# Side-chain swaps along a minibinder's strand-pairing interface

The starting design was a 65-residue minibinder set against a bacterial protein, the transcriptional regulator AbiEi antitoxin N-terminal domain-containing protein. All structures and effects on binding described here were computed rather than measured.

Target sequence: MSTDGLHSGEILKRALFDLPSGMPVTTRYLKEVGISRQLAHRYVQSGWLQQLGYGYFLRPGDHLTEKGVAAALQANGVKVHIGGKSALALKGFSHFLRLGGETLYLFGRGTRTLPKWLLAQFKVNLSNAALFNEWQDLEGRLGVSRLDHDPEAPFASEPERAALELLDLIPKRQTLEEAGFILEGLQALRSGKMTDLLKACRKVKVKRLFWHVAEELDLPVLRKVNPAEIDFGSKSAYILQGENNLVLRNPNG

Starting binder: MRFENVTMRREGDWVIVTIDGREVIVLQFDDDTVVAAGVDGPGLSPEDAAELLDEALRFWRRQRR

Predicted complex (target, then binder):
Amino acid sequence: MSTDGLHSGEILKRALFDLPSGMPVTTRYLKEVGISRQLAHRYVQSGWLQQLGYGYFLRPGDHLTEKGVAAALQANGVKVHIGGKSALALKGFSHFLRLGGETLYLFGRGTRTLPKWLLAQFKVNLSNAALFNEWQDLEGRLGVSRLDHDPEAPFASEPERAALELLDLIPKRQTLEEAGFILEGLQALRSGKMTDLLKACRKVKVKRLFWHVAEELDLPVLRKVNPAEIDFGSKSAYILQGENNLVLRNPNG
Amino acid sequence: MRFENVTMRREGDWVIVTIDGREVIVLQFDDDTVVAAGVDGPGLSPEDAAELLDEALRFWRRQRR
């Protein structure tokens, strides 16, 4: 026999146990597990949930993480993925120790805004530039997959895509020096995936910069990437503005 | 403008948009570039939020000489 209406605290407790630590509870999740707006409101009033903002709640004693907030955004339909330096760092590819306060790099063509509570908790860089011609949901983005192939983890850039996203922020939001140190650690980039991404990449600057840095570092990935398959733009040089300008020539001539 | 009692102010590298005493939009700048914009829930239609974001960007540019 069932007294399910009298077991509402048990339903919420089960929902909390099923979410990864550091992930906000979303209204979509509450609806999915059968918790009404009225019950959620009572939980906030009683302190069983803390409201972070519209559609987002914090479990008692939980502490937000980059992975957790990204997962919650995606679960609520925000079409951003973790990319660039953040994605590389989460996979263990960073140059310096990360001691907190680092910027969370999010990417999403056509996404102009994030929840206000997120900016109160994290330094964020949101890139909505069209590095790739992407109109698909997160799952269809080339070089984007769930982190560590964990079905509860957020979508994030794989190392090949993340490298291009990192370079796209040079020089204004990312130094060439740090990017070079990070890329030096990327010894296992997959040449087939990199080729697909370079062919899909819409920015000549990024493609030429990747080729330049990867050549300088003698990265193994270039041994099996045919530059003739990649559109590096015109034969004109690309000038990367900075303290000392960098001339990026077309690798194919 | 459709919005009444809208104010905008600069605090360091931030522009804060307030409607009826409630902060509804924040823009975070790095130098002259918007690096993130936060909107507080469904208080604004997407069209209204986009309009206010554009006005906040113009406000920022007038504050920088």

The binder's fourth strand lay along the target, with backbone hydrogen bonds from V35 to target L126, from A37 to target L114, and from V39 to target L114 and K116. Binder W14 and A36 rested against target L119. Around this core, binder T33 reached target K172 and R173, binder P42 met target Y54, and D54 on the binder's helix formed a salt bridge with target R112.

Each variant was built from the best design so far, called the reference, and compared with it. All swaps were in the binder.

## 1. L53->V

L53, on the helix, only grazed target R112 and T113. With L53->V, the binder likely ranked alongside the reference. The variant could not be placed on the target with confidence, so no contacts explained the tie. Leucine stayed.

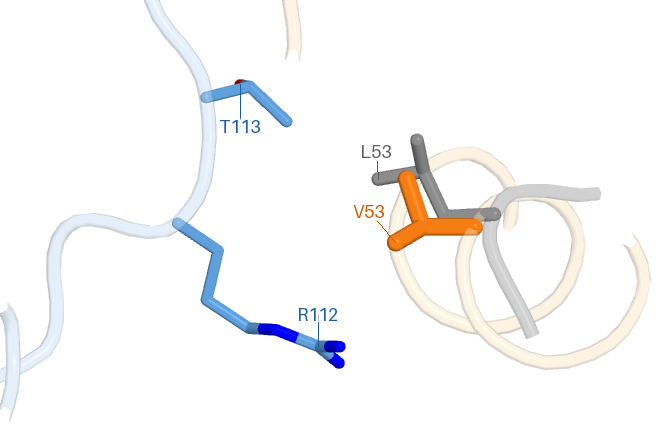
L53->V near target R112 and T113, with the old side chain in gray, the new one in orange and target residues in blue. Only one of the repeated predictions is pictured each time, with dashes for its possible hydrogen bonds; the text goes by what most predictions agree on, which may be fewer bonds.

## 2. A50->E

A50, also on the helix, made marginal contact with target R112. In the A50->E variant, predicted recognition of the target was far better. Glutamate lay against R112 and formed a salt bridge with it, plausibly drawing the helix toward the target. Binder L53 also settled against target R112 and T113, and binder D31 gained a salt bridge with target K172. This variant became the reference.

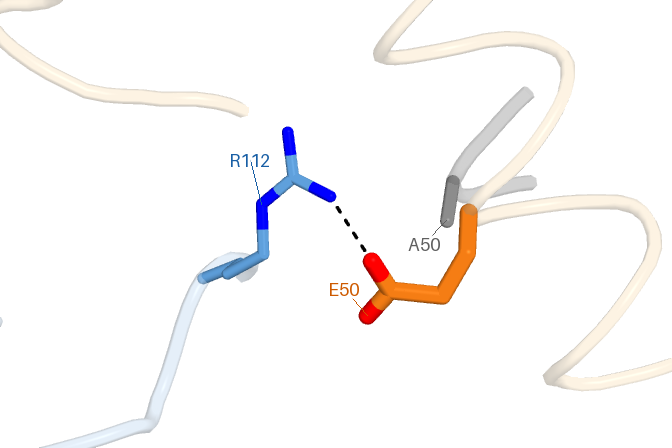
A50->E beside target R112.

## 3. A37->V

A37, in the fourth strand, shared a backbone hydrogen bond with target L114. Relative to the reference, A37->V made the modelled interaction much weaker. Valine kept the bond and touched target T113, while binder E23 gained a salt bridge with target K116. However, binder L53 lost its packing against target R112 and T113, and binder T33 its hydrogen bond to target R173. The branched side chain may have shifted the fit, and it was not kept.

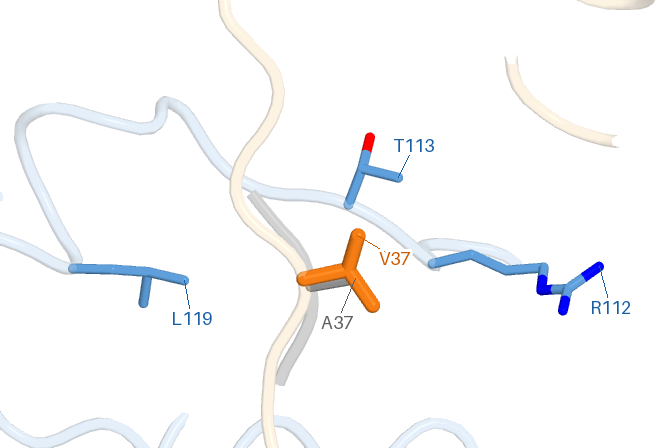
A37->V with target R112, T113 and L119.

## 4. A37->L and G38->A

A37 paired with target L114, and its neighbor G38 brushed target L114, P115, K116 and L119. The computed effect of A37->L with G38->A was strongly unfavorable for binding. No reliable bound arrangement emerged. Extra bulk may have obstructed strand pairing, though neither swap could be blamed alone. Both were dropped.

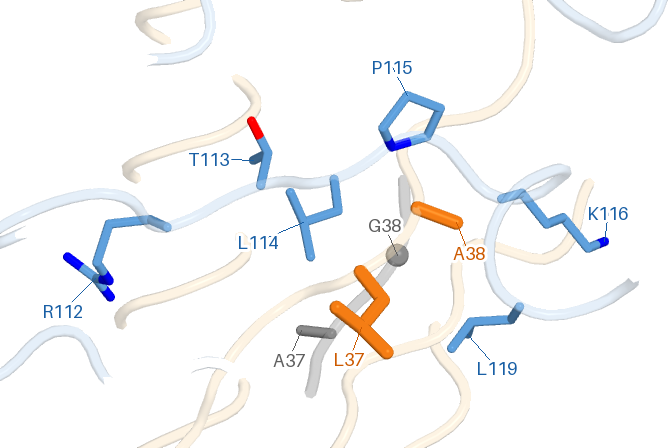
A37->L and G38->A with target R112 through K116 and L119.

## 5. G38->Q

G38 lay in light contact with target L114 through K116 and with L119. Once G38->Q was introduced, the predicted interaction weakened sharply. The binder sat differently, with glutamine against target K123. The original arrangement probably had no room for a long side chain here, and glycine was retained.

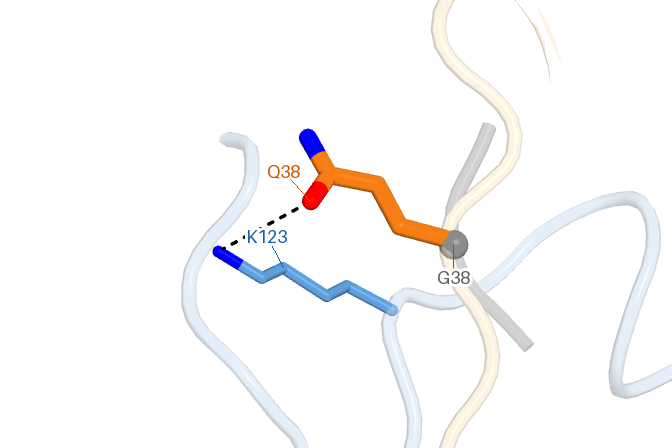
G38->Q near target K123, with the old binder laid onto the new pose.

## 6. D32->Y

D32, in the loop before the fourth strand, scarcely reached target K172. With D32->Y, the binder likely ranked far below the reference, which stayed in place. The variant's position on the target was uncertain. Losing a negative charge near lysine or crowding the loop might have mattered, but so slight a contact did not explain the drop.

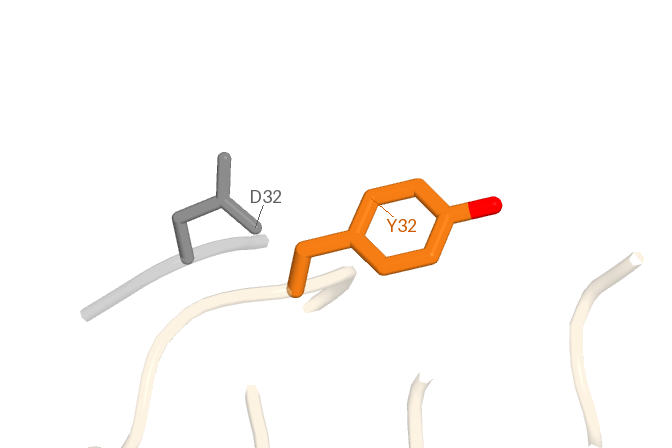
D32->Y, with no target residue close enough to be drawn.

## 7. E23->P

E23, in the third strand, lightly touched target K116. In the E23->P variant, predicted recognition was much poorer, and no dependable complex was obtained. Proline lacks a backbone NH and restricts backbone angles, so it may have distorted the binder's own sheet. The swap was discarded.

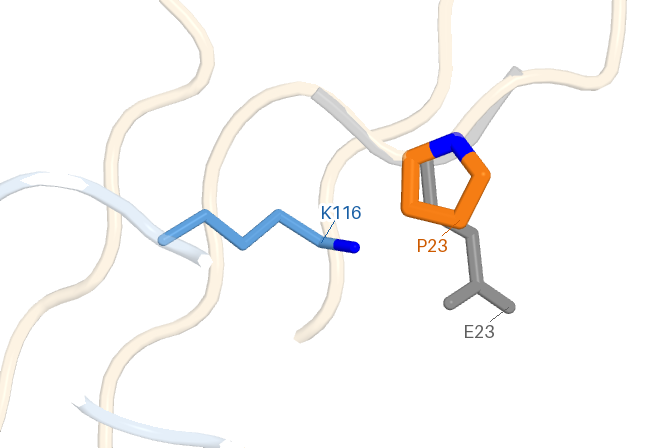
E23->P near target K116, with the variant laid onto the earlier design's pose.

## 8. V35->M and P42->Q

V35 paired with target L126 and leaned on target N125 and R173, while P42, in a loop, rested on target Y54. Relative to the reference, V35->M with P42->Q made the modelled interaction stronger.

Methionine kept valine's contacts and added target K123, and glutamine stayed against Y54. Binder T33 traded its hydrogen bond to target R173 for packing, and binder D31 lost its salt bridge with target K172. Methionine's longer, flexible side chain may have helped, but the swaps were not tested separately. Both entered the new reference.

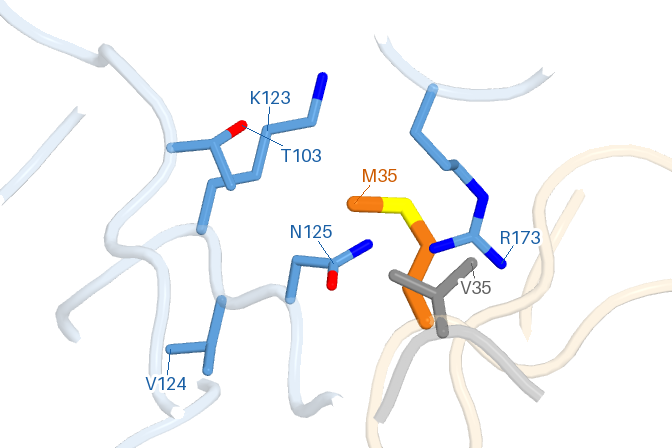
V35->M with target T103, K123, V124, N125 and R173.

## 9. A36->L and G38->A

A36 nestled against target L119 and V124, and G38 skimmed target L114 through K116 and L119. The computed effect of A36->L with G38->A was strongly unfavorable for binding. The binder had no well-defined placement. Although leucine suits hydrophobic neighbors chemically, this face of the strand was probably too tight for one or both larger residues. Neither was kept.

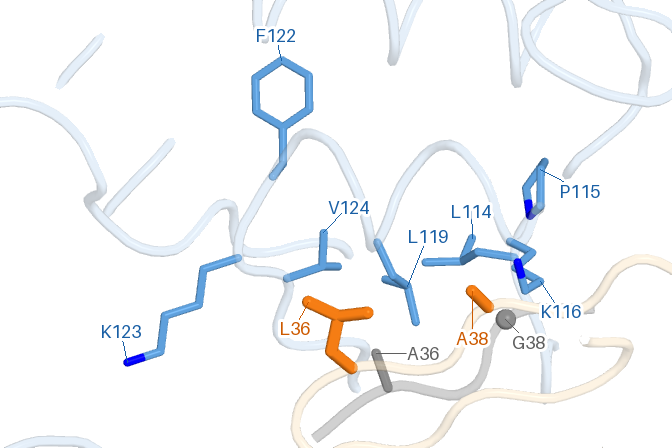
A36->L and G38->A, laid onto the earlier design's pose, among target residues including L114, K116, L119 and V124.

## 10. L57->H

L57, on the helix, had only a glancing contact with target R112. Once L57->H was introduced, the predicted interaction weakened greatly, leaving no trustworthy view of the complex. Target contacts did not account for this. Perhaps polar histidine disturbed the packing of the helix against the binder's sheet. Leucine remained.

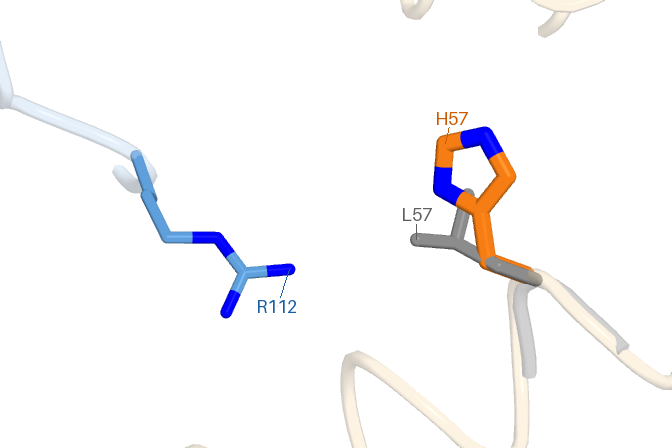
L57->H near target R112, with the variant laid onto the earlier design's pose.

## 11. D54->K

D54 linked the helix to target R112 through a salt bridge. With D54->K, the binder likely ranked far below the reference. Lysine found no stable partner, and binder E50 and L53 lost their packing against R112. Farther away, binder T33 returned from packing to hydrogen bonding with target R173. Repulsion between lysine and R112 probably loosened the helix's hold, and aspartate was kept.

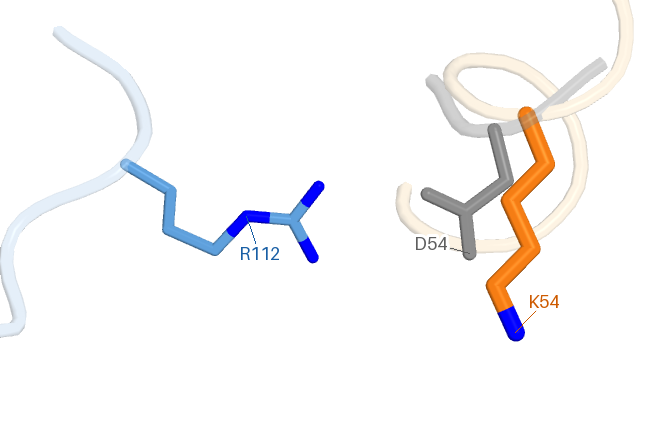
D54->K beside target R112.

## 12. E50->A

E50 lay against target R112 and formed a salt bridge with it. In the E50->A variant, predicted recognition was essentially intact, although alanine hardly reached the arginine. Given the large gain in variant 2, the swaps at 35 and 42 may have made the interface less dependent on this bridge. The reference kept E50.

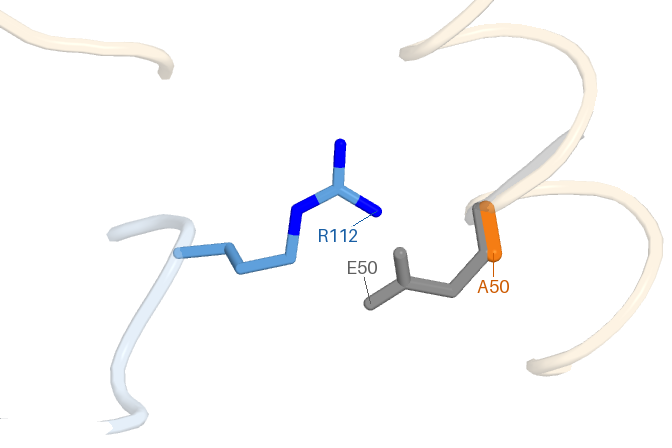
E50->A beside target R112.

## 13. L53->V

L53 now rested against target R112. Relative to the reference, L53->V made the modelled interaction stronger. Valine only brushed target R112 and T113, while binder T33 regained its hydrogen bond to target R173. The same swap had been neutral in variant 1, so the smaller side chain may have eased the fit only in the company of the intervening swaps. This variant became the reference.

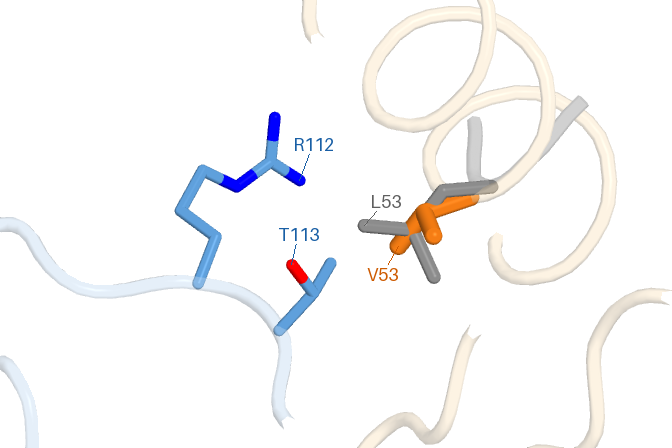
L53->V with target R112 and T113.

## 14. A37->E and E50->D

A37 still paired with target L114, whereas E50 now only grazed target R112. The computed effect of A37->E with E50->D was strongly unfavorable for binding, and the bound geometry was unresolved. Crowding at 37 would agree with variants 3 and 4, but the shorter acid at 50 could also have contributed. Neither swap was carried forward.

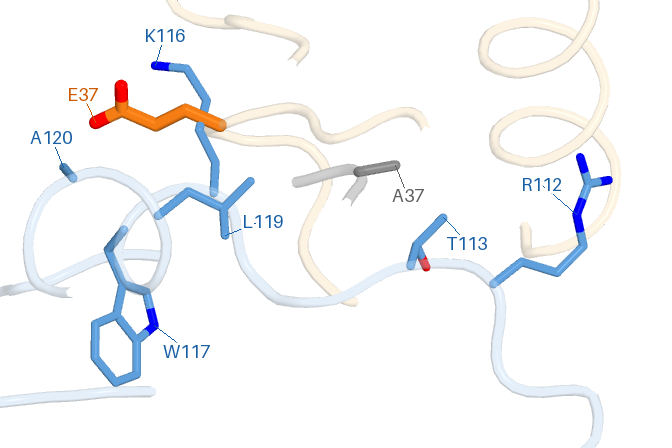
A37->E, laid onto the earlier design's pose, near target residues including R112, T113, K116 and L119.

## 15. M35->H

M35 lay against target K123 and N125 and shared a backbone hydrogen bond with target L126. Once M35->H was introduced, the predicted interaction weakened sharply. Histidine kept the L126 bond and N125 contact, and added hydrogen bonds to N125 and the backbone of target V124, but no longer rested on K123. The new bonds may not have repaid the cost of burying a rigid, polar ring. Methionine stayed.

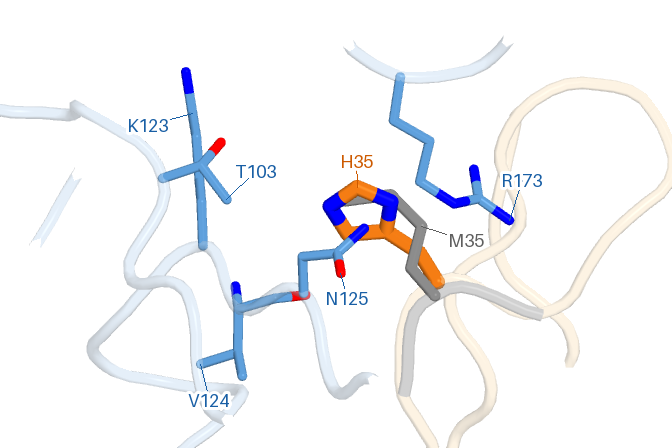
M35->H with target T103, K123, V124, N125 and R173.

## The best design

Variant 13 was the best overall and ranked far above the start in predicted binding, with a confidently modelled interface. It carried V35->M, P42->Q, A50->E and L53->V.

Final binder: MRFENVTMRREGDWVIVTIDGREVIVLQFDDDTVMAAGVDGQGLSPEDAEELVDEALRFWRRQRR

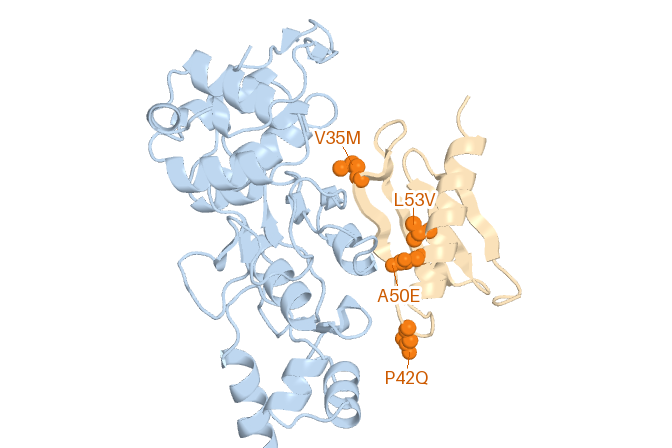
The whole final complex, with the target in pale blue, the binder in pale orange and side chains that differ from the start as orange spheres.

## What this target wants from a binder

The predictions favored a binder strand, positions 35 to 39, whose backbone paired with target L114, K116 and L126. Its middle was best kept small, as A36, A37 and G38, since every variant that enlarged any of them fared far worse. Position 35 suited a nonpolar side chain, with methionine reaching target K123 and N125, although its gain over valine was seen only together with Q42, which met target Y54. Binder W14, V26 and A36 gave target L119 a hydrophobic cover.

The predictions also favored acidic side chains facing the target's arginines, above all binder D54 opposite target R112. Binder D30 bridged to target R173 in the final complex, but was never varied. The benefits of glutamate at 50 and valine at 53 depended on the rest of the sequence.

The changes to avoid, by these predictions, were bulk at 36 to 38, a positive charge at 54, histidine at 35 or 57, proline at 23 and tyrosine at 32. Several of those positions hardly touched the target, so light contact did not mean that a residue was free to change.